The starting design is a 63-residue helical minibinder set against a bacterial N-acetyltransferase. Its first helix faces a positively charged target helix, while its third and fourth helices and its tail cover a partly aromatic patch of strands and loops. Nothing here is measured: every structure and outcome is a computed prediction.

Target: MLVGKAIILRPFRRNDLDGLYDLDADIRERGEFWPLGCLSEPRWLKRFDETSWWTEEFKVFLITDRAGRRLGQVNVYKASHSHEGWELGYRIYRPDDRGKGYTTEAVRLCTAYLFGREPIERIQILLDPRNAGSRAVAENAGYRLEGTLRHAHFDRGEHRDLLQFSIIRKEAPILSDLLAPLDEET

Starting binder: MSEEDEELLEDFADEFSGFTDREYRAFRRFLEENPDPSTRFDALFRFARDNGFRPASLAALLF

Mutations are always in the binder, and the residues they contact are the target's. Each mutant is built on the current lead, initially the starting design, and compared with it.

We begin with Asp11→Ser and Arg49→Ser, which together are predicted to reduce binding. Asp11 forms a salt bridge with the target's Arg43, while Arg49 forms one with Glu57 and rests against Lys78 and Ser80. The mutant has no reliable pose. Losing the charge pairs is a likely cause, though we cannot apportion blame.

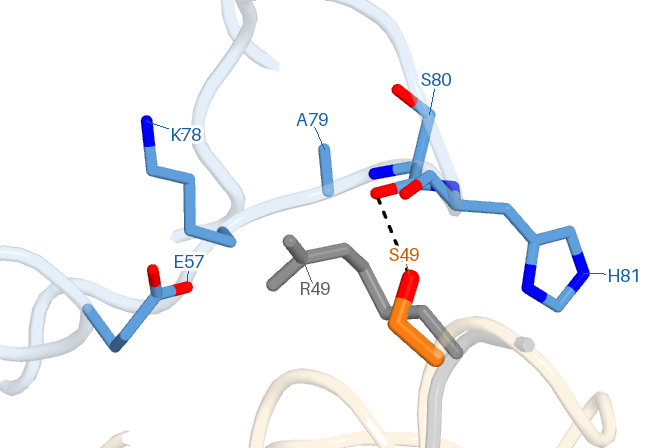
Arg49→Ser beside target Glu57, Lys78 and Ser80, with the old side chain gray, the new one orange and target residues blue. Each close-up shows one of several predicted models, with close polar atoms joined by dashes; only those that persist from model to model count as bonds in the text.

With Glu7→Asp, Arg46→Glu and Phe63→Gln, the binder is expected to associate far less readily, and its placement becomes uncertain. Glu7 only grazes the target's Arg43. Arg46, however, pairs with Glu57, which a glutamate could repel, and Phe63 lies against Trp53, Phe58, Val60, Asn75 and Tyr77. Either of these last two mutations could be costly.

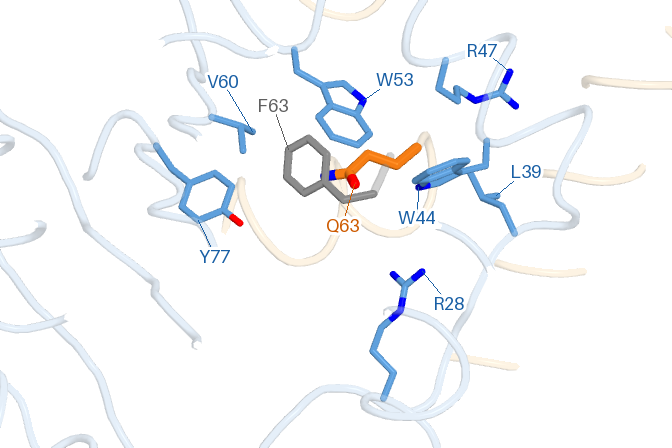
Phe63→Gln, overlaid on the earlier pose, near target Trp44, Trp53, Val60 and Tyr77.

For Glu7→Lys, modelled binding is essentially unchanged. The lysine lies against the target's Arg43, which the glutamate only brushes, while binder Pro55 loses contact with Tyr77. Tolerating a charge reversal suggests that position 7 contributes little here.

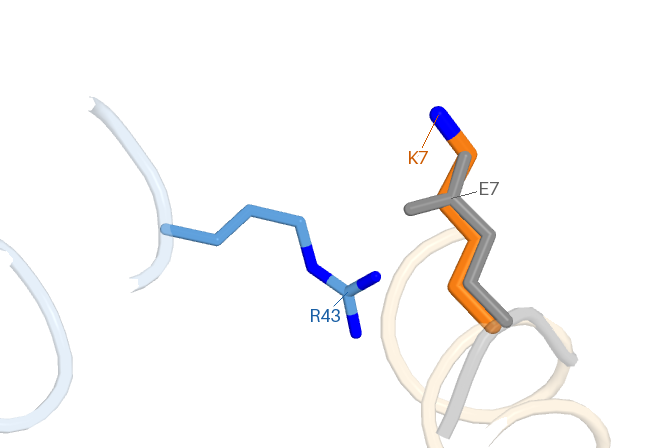
Glu7→Lys beside target Arg43.

Next come Glu4→Ser and Glu7→Asp, with little predicted effect on binding. Serine gives up salt bridges to the target's Lys46 and Arg47, but also removes a negative charge near Glu50. Asp7 gains a salt bridge to Arg43, so gains and losses may cancel.

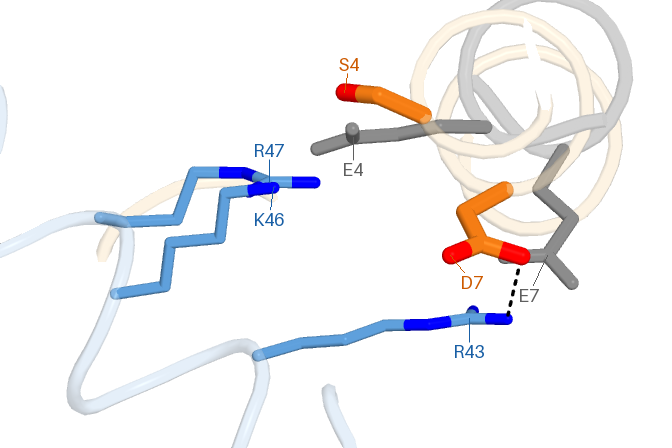
Glu4→Ser and Glu7→Asp facing target Arg43, Lys46 and Arg47.

The Phe45→Tyr mutant is expected to associate less readily than the current lead. Phe45, in helix 3, sits against the target's Glu57, Phe58 and Tyr77, and with tyrosine no dependable pose emerges. Only a hydroxyl is added, so the site may be too snug for it or offer it no hydrogen-bond partner.

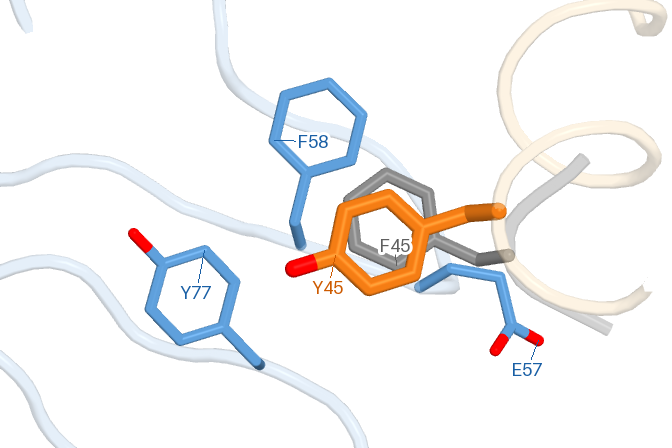
Phe45→Tyr among target Glu57, Phe58 and Tyr77.

Combining Ser17→Trp with Asp42→Ser leaves predicted binding severely impaired, with no trustworthy pose. Ser17, in a loop, touches the target's Phe154. Asp42, in helix 3, hydrogen-bonds to target Thr55 and the backbone of Glu56. Serine may be too short to keep these bonds, or tryptophan too bulky for its site.

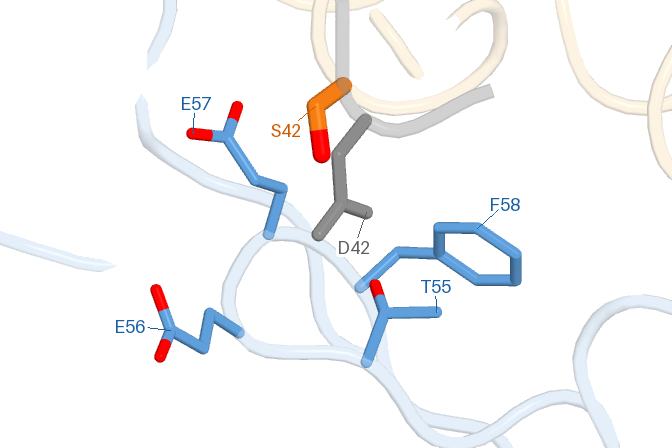
Asp42→Ser beside target Thr55, Glu56 and Glu57.

Now take Leu8→Tyr, Pro55→Phe and Leu62→Phe, for which the prediction is reduced binding. Leu8 skims the target's Arg43 and Arg47, and Pro55 rests on Tyr77. Leu62 fits against Arg47 and Phe58, its backbone hydrogen-bonded to Trp53. The added aromatic rings may crowd the interface, but without a reliable pose we cannot say where.

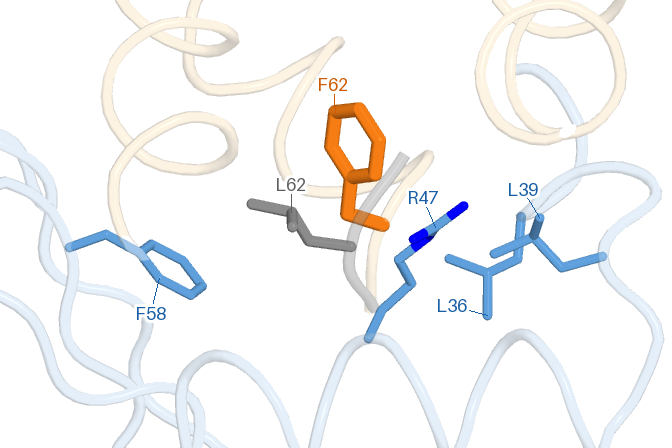
Leu62→Phe near target Leu39, Arg47 and Phe58.

A mutant with Pro55→Thr and Phe63→Ile should associate about as readily as the current lead, by computation. The threonine only grazes the target's Tyr77. Isoleucine keeps the contacts with Trp53, Phe58 and Val60, gives up Asn75 and Tyr77, and moves its backbone hydrogen bond from Arg28 to Trp44. Position 63 apparently does not require a ring.

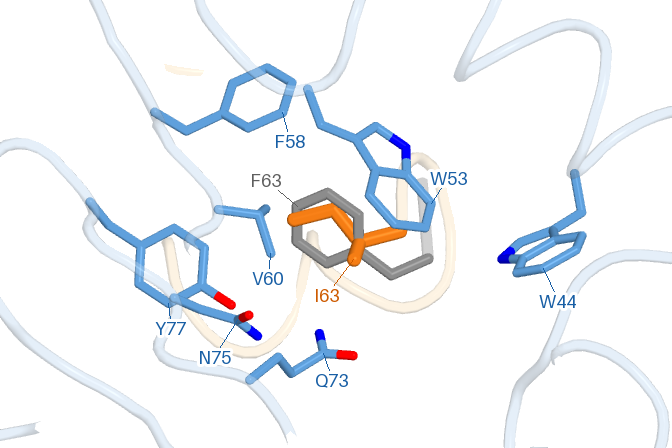
Phe63→Ile near target Trp44, Trp53, Phe58 and Val60.

Leu62→Met leaves predicted binding much as it is. Methionine keeps leucine's contacts with the target's Arg47 and Phe58 and the backbone bond to Trp53, while binder Arg49 picks up Ala79. A flexible hydrophobic chain of similar size seems an adequate substitute.

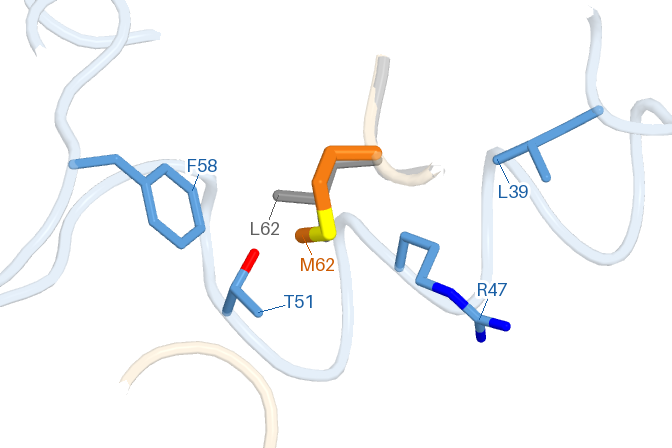
Leu62→Met beside target Arg47 and Phe58.

Ala56→Met with Leu61→Tyr, both in helix 4, is predicted to weaken binding. Met56 keeps alanine's contact with the target's Tyr77 and adds Trp34. Tyr61 meets Gly37, whereas leucine only brushes Leu39 and Arg47. These contacts do not explain the decline, a reminder that touching more of the target need not help.

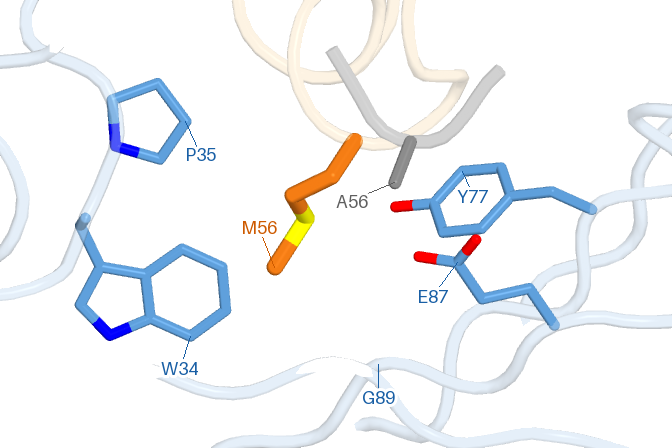
Ala56→Met near target Trp34, Pro35 and Tyr77.

With Phe45→Arg, the binder is expected to associate much less readily. Phenylalanine's fit against the target's Glu57, Phe58 and Tyr77 gives way to an uncertain pose. Although arginine could in principle pair with Glu57, this result and the tyrosine one suggest that the site prefers a wholly nonpolar side chain.

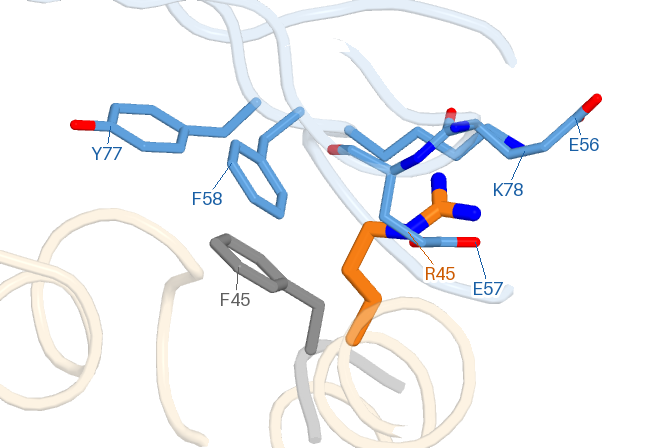
Phe45→Arg, overlaid on the earlier pose, among target Glu57, Phe58 and Tyr77.

For Tyr24→Glu, in helix 2, modelled binding is improved. Neither residue makes a persistent contact with the target, so the interface offers no explanation; an effect on the binder's own fold or charge is possible. This mutant becomes the current lead.

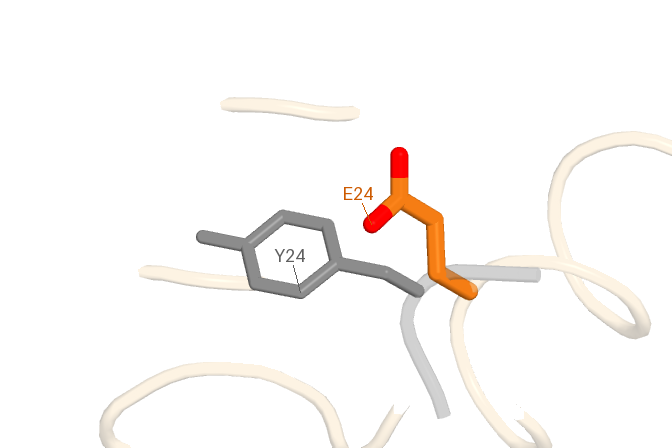
Tyr24→Glu, with no target residue close enough to be drawn.

Turning to Ser17→Pro, the prediction is enhanced binding. In the current lead the serine only just reaches the target's Phe154, whereas proline settles against it. Proline's ring suits an aromatic face and may also stiffen the binder's loop, apparently outweighing a close approach of binder Glu4 to target Glu50. Pro17 is carried forward.

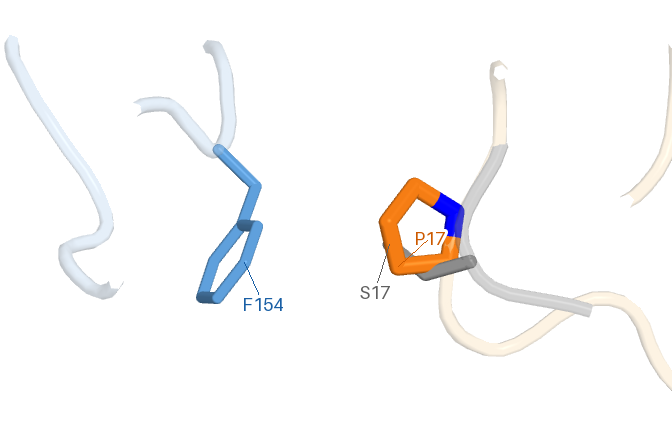
Ser17→Pro beside target Phe154.

The Asp42→Tyr mutant is expected to associate far less readily, and it has no dependable pose. In the current lead, the aspartate hydrogen-bonds to target Thr55 and the backbone of Glu56 and Glu57. A compact carboxylate suits such a loop, and tyrosine, like serine earlier, probably cannot reproduce its geometry.

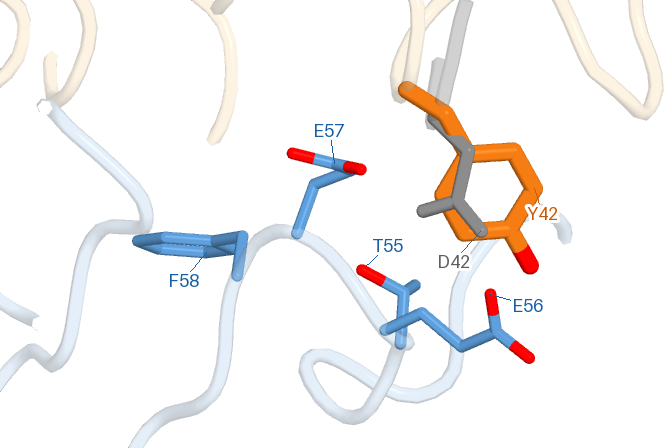
Asp42→Tyr beside target Thr55, Glu56 and Glu57.

With Glu6→Arg and Pro55→Thr, computed binding is improved. Position 6 makes no lasting target contact either way. Proline only skims the target's Tyr77 and Lys78, while threonine hydrogen-bonds to the Lys78 backbone. Binder Ala59 also gains Tyr77, though Asp42 and Arg46 loosen their contact with Glu57. The new bond may help, but Pro55→Thr earlier belonged to a neutral pair, so credit is uncertain. Both mutations join the current lead.

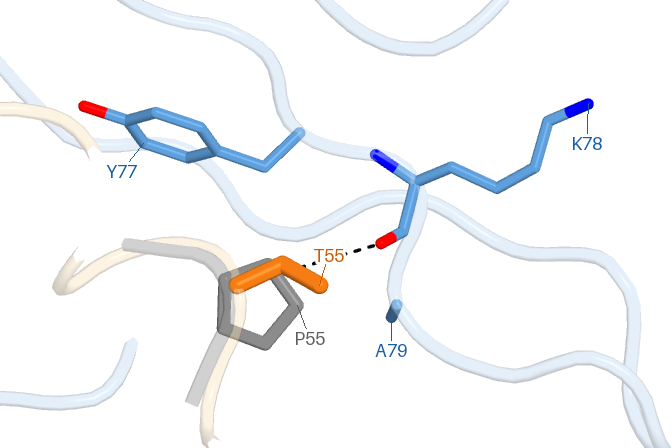
Pro55→Thr near target Tyr77, Lys78 and Ala79.

Consider Glu15→Ala, Ala59→Val and Phe63→Thr, together predicted to enhance binding. Position 15 has no steady target partner before or after. Valine extends alanine's contact with the target's Tyr77 to Phe58 and Asn75, both of which position 63 gives up. Thr63 keeps Trp53 and the backbone bond to Trp44, and adds a hydrogen bond to Gln73. Helix 1 also gains salt bridges to Lys46 and Arg47, while binder Phe45 loses Tyr77. Valine may take over some of Phe63's packing as threonine serves a polar partner, but no mutation is isolated. All three are kept.

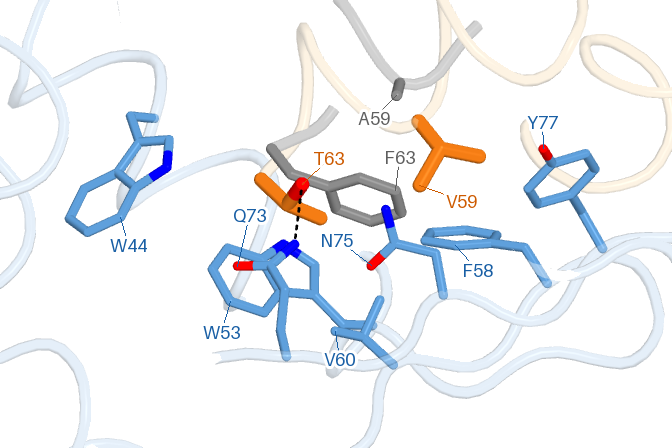
Phe63→Thr and Ala59→Val near target Trp53, Phe58, Gln73, Asn75 and Tyr77.

The Ser57→Met mutant is expected to associate about as readily as the current lead. Methionine rests on the target's Pro35, which serine hardly reaches, and binder Thr63 gains Val60, but binder Thr55 loses Tyr77. The exchange appears even, and Ser57 stays.

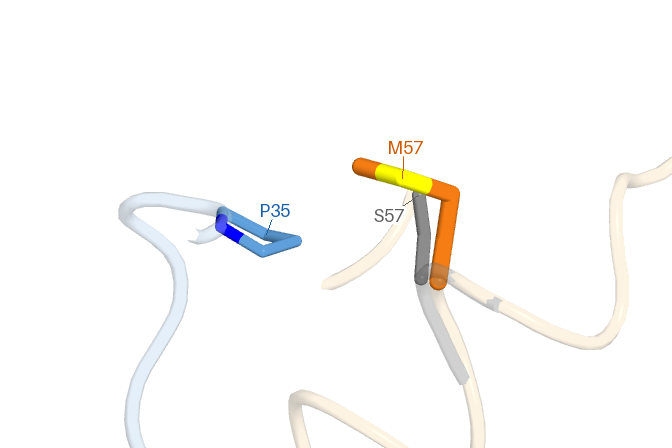
Ser57→Met beside target Pro35.

The best design overall carries Glu6→Arg, Glu15→Ala, Ser17→Pro, Tyr24→Glu, Pro55→Thr, Ala59→Val and Phe63→Thr. It is predicted to bind far better than the start, with a confidently modelled interface.

Final binder: MSEEDRELLEDFADAFPGFTDREERAFRRFLEENPDPSTRFDALFRFARDNGFRTASLVALLT

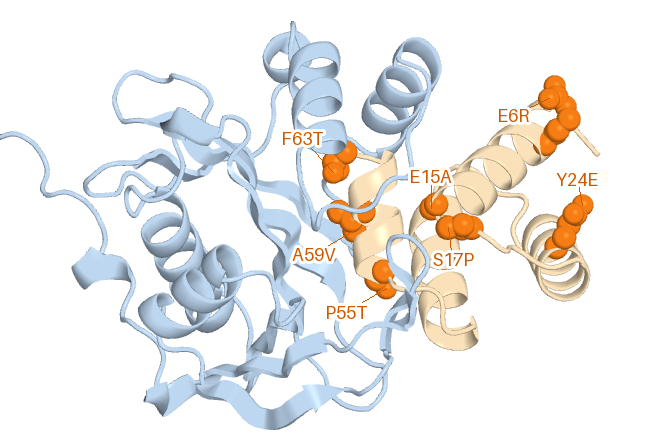
The final complex, with the target pale blue, the binder pale orange and the side chains that differ from the start as orange spheres.

What do the predictions favor against this target? The clearest requirements lie in binder helix 3: a nonpolar phenylalanine at 45 against the target's Phe58, and an aspartate at 42 to hydrogen-bond with the target's Thr55–Glu57 loop. Binder Arg46 and Arg49 pair with Glu57 and seem worth keeping, though neither is mutated alone. Acidic residues in helix 1 complement the target's Arg43, Lys46 and Arg47, with Asp11 retained and positions 4 and 7 more forgiving.

In helix 4 and the tail, modest side chains fare best: threonine at 55 and valine at 59 against the target's Tyr77, leucine or methionine at 62, and threonine at 63 reaching Gln73. Binder Pro17 and Glu24 are also favored, although neither has a firm target contact in the final model. The predictions argue against tyrosine or arginine at 45 and tyrosine at 42 and, less certainly because the mutations come in groups, against stripping the charges at 11, 46 and 49 or adding aromatic bulk to helix 4.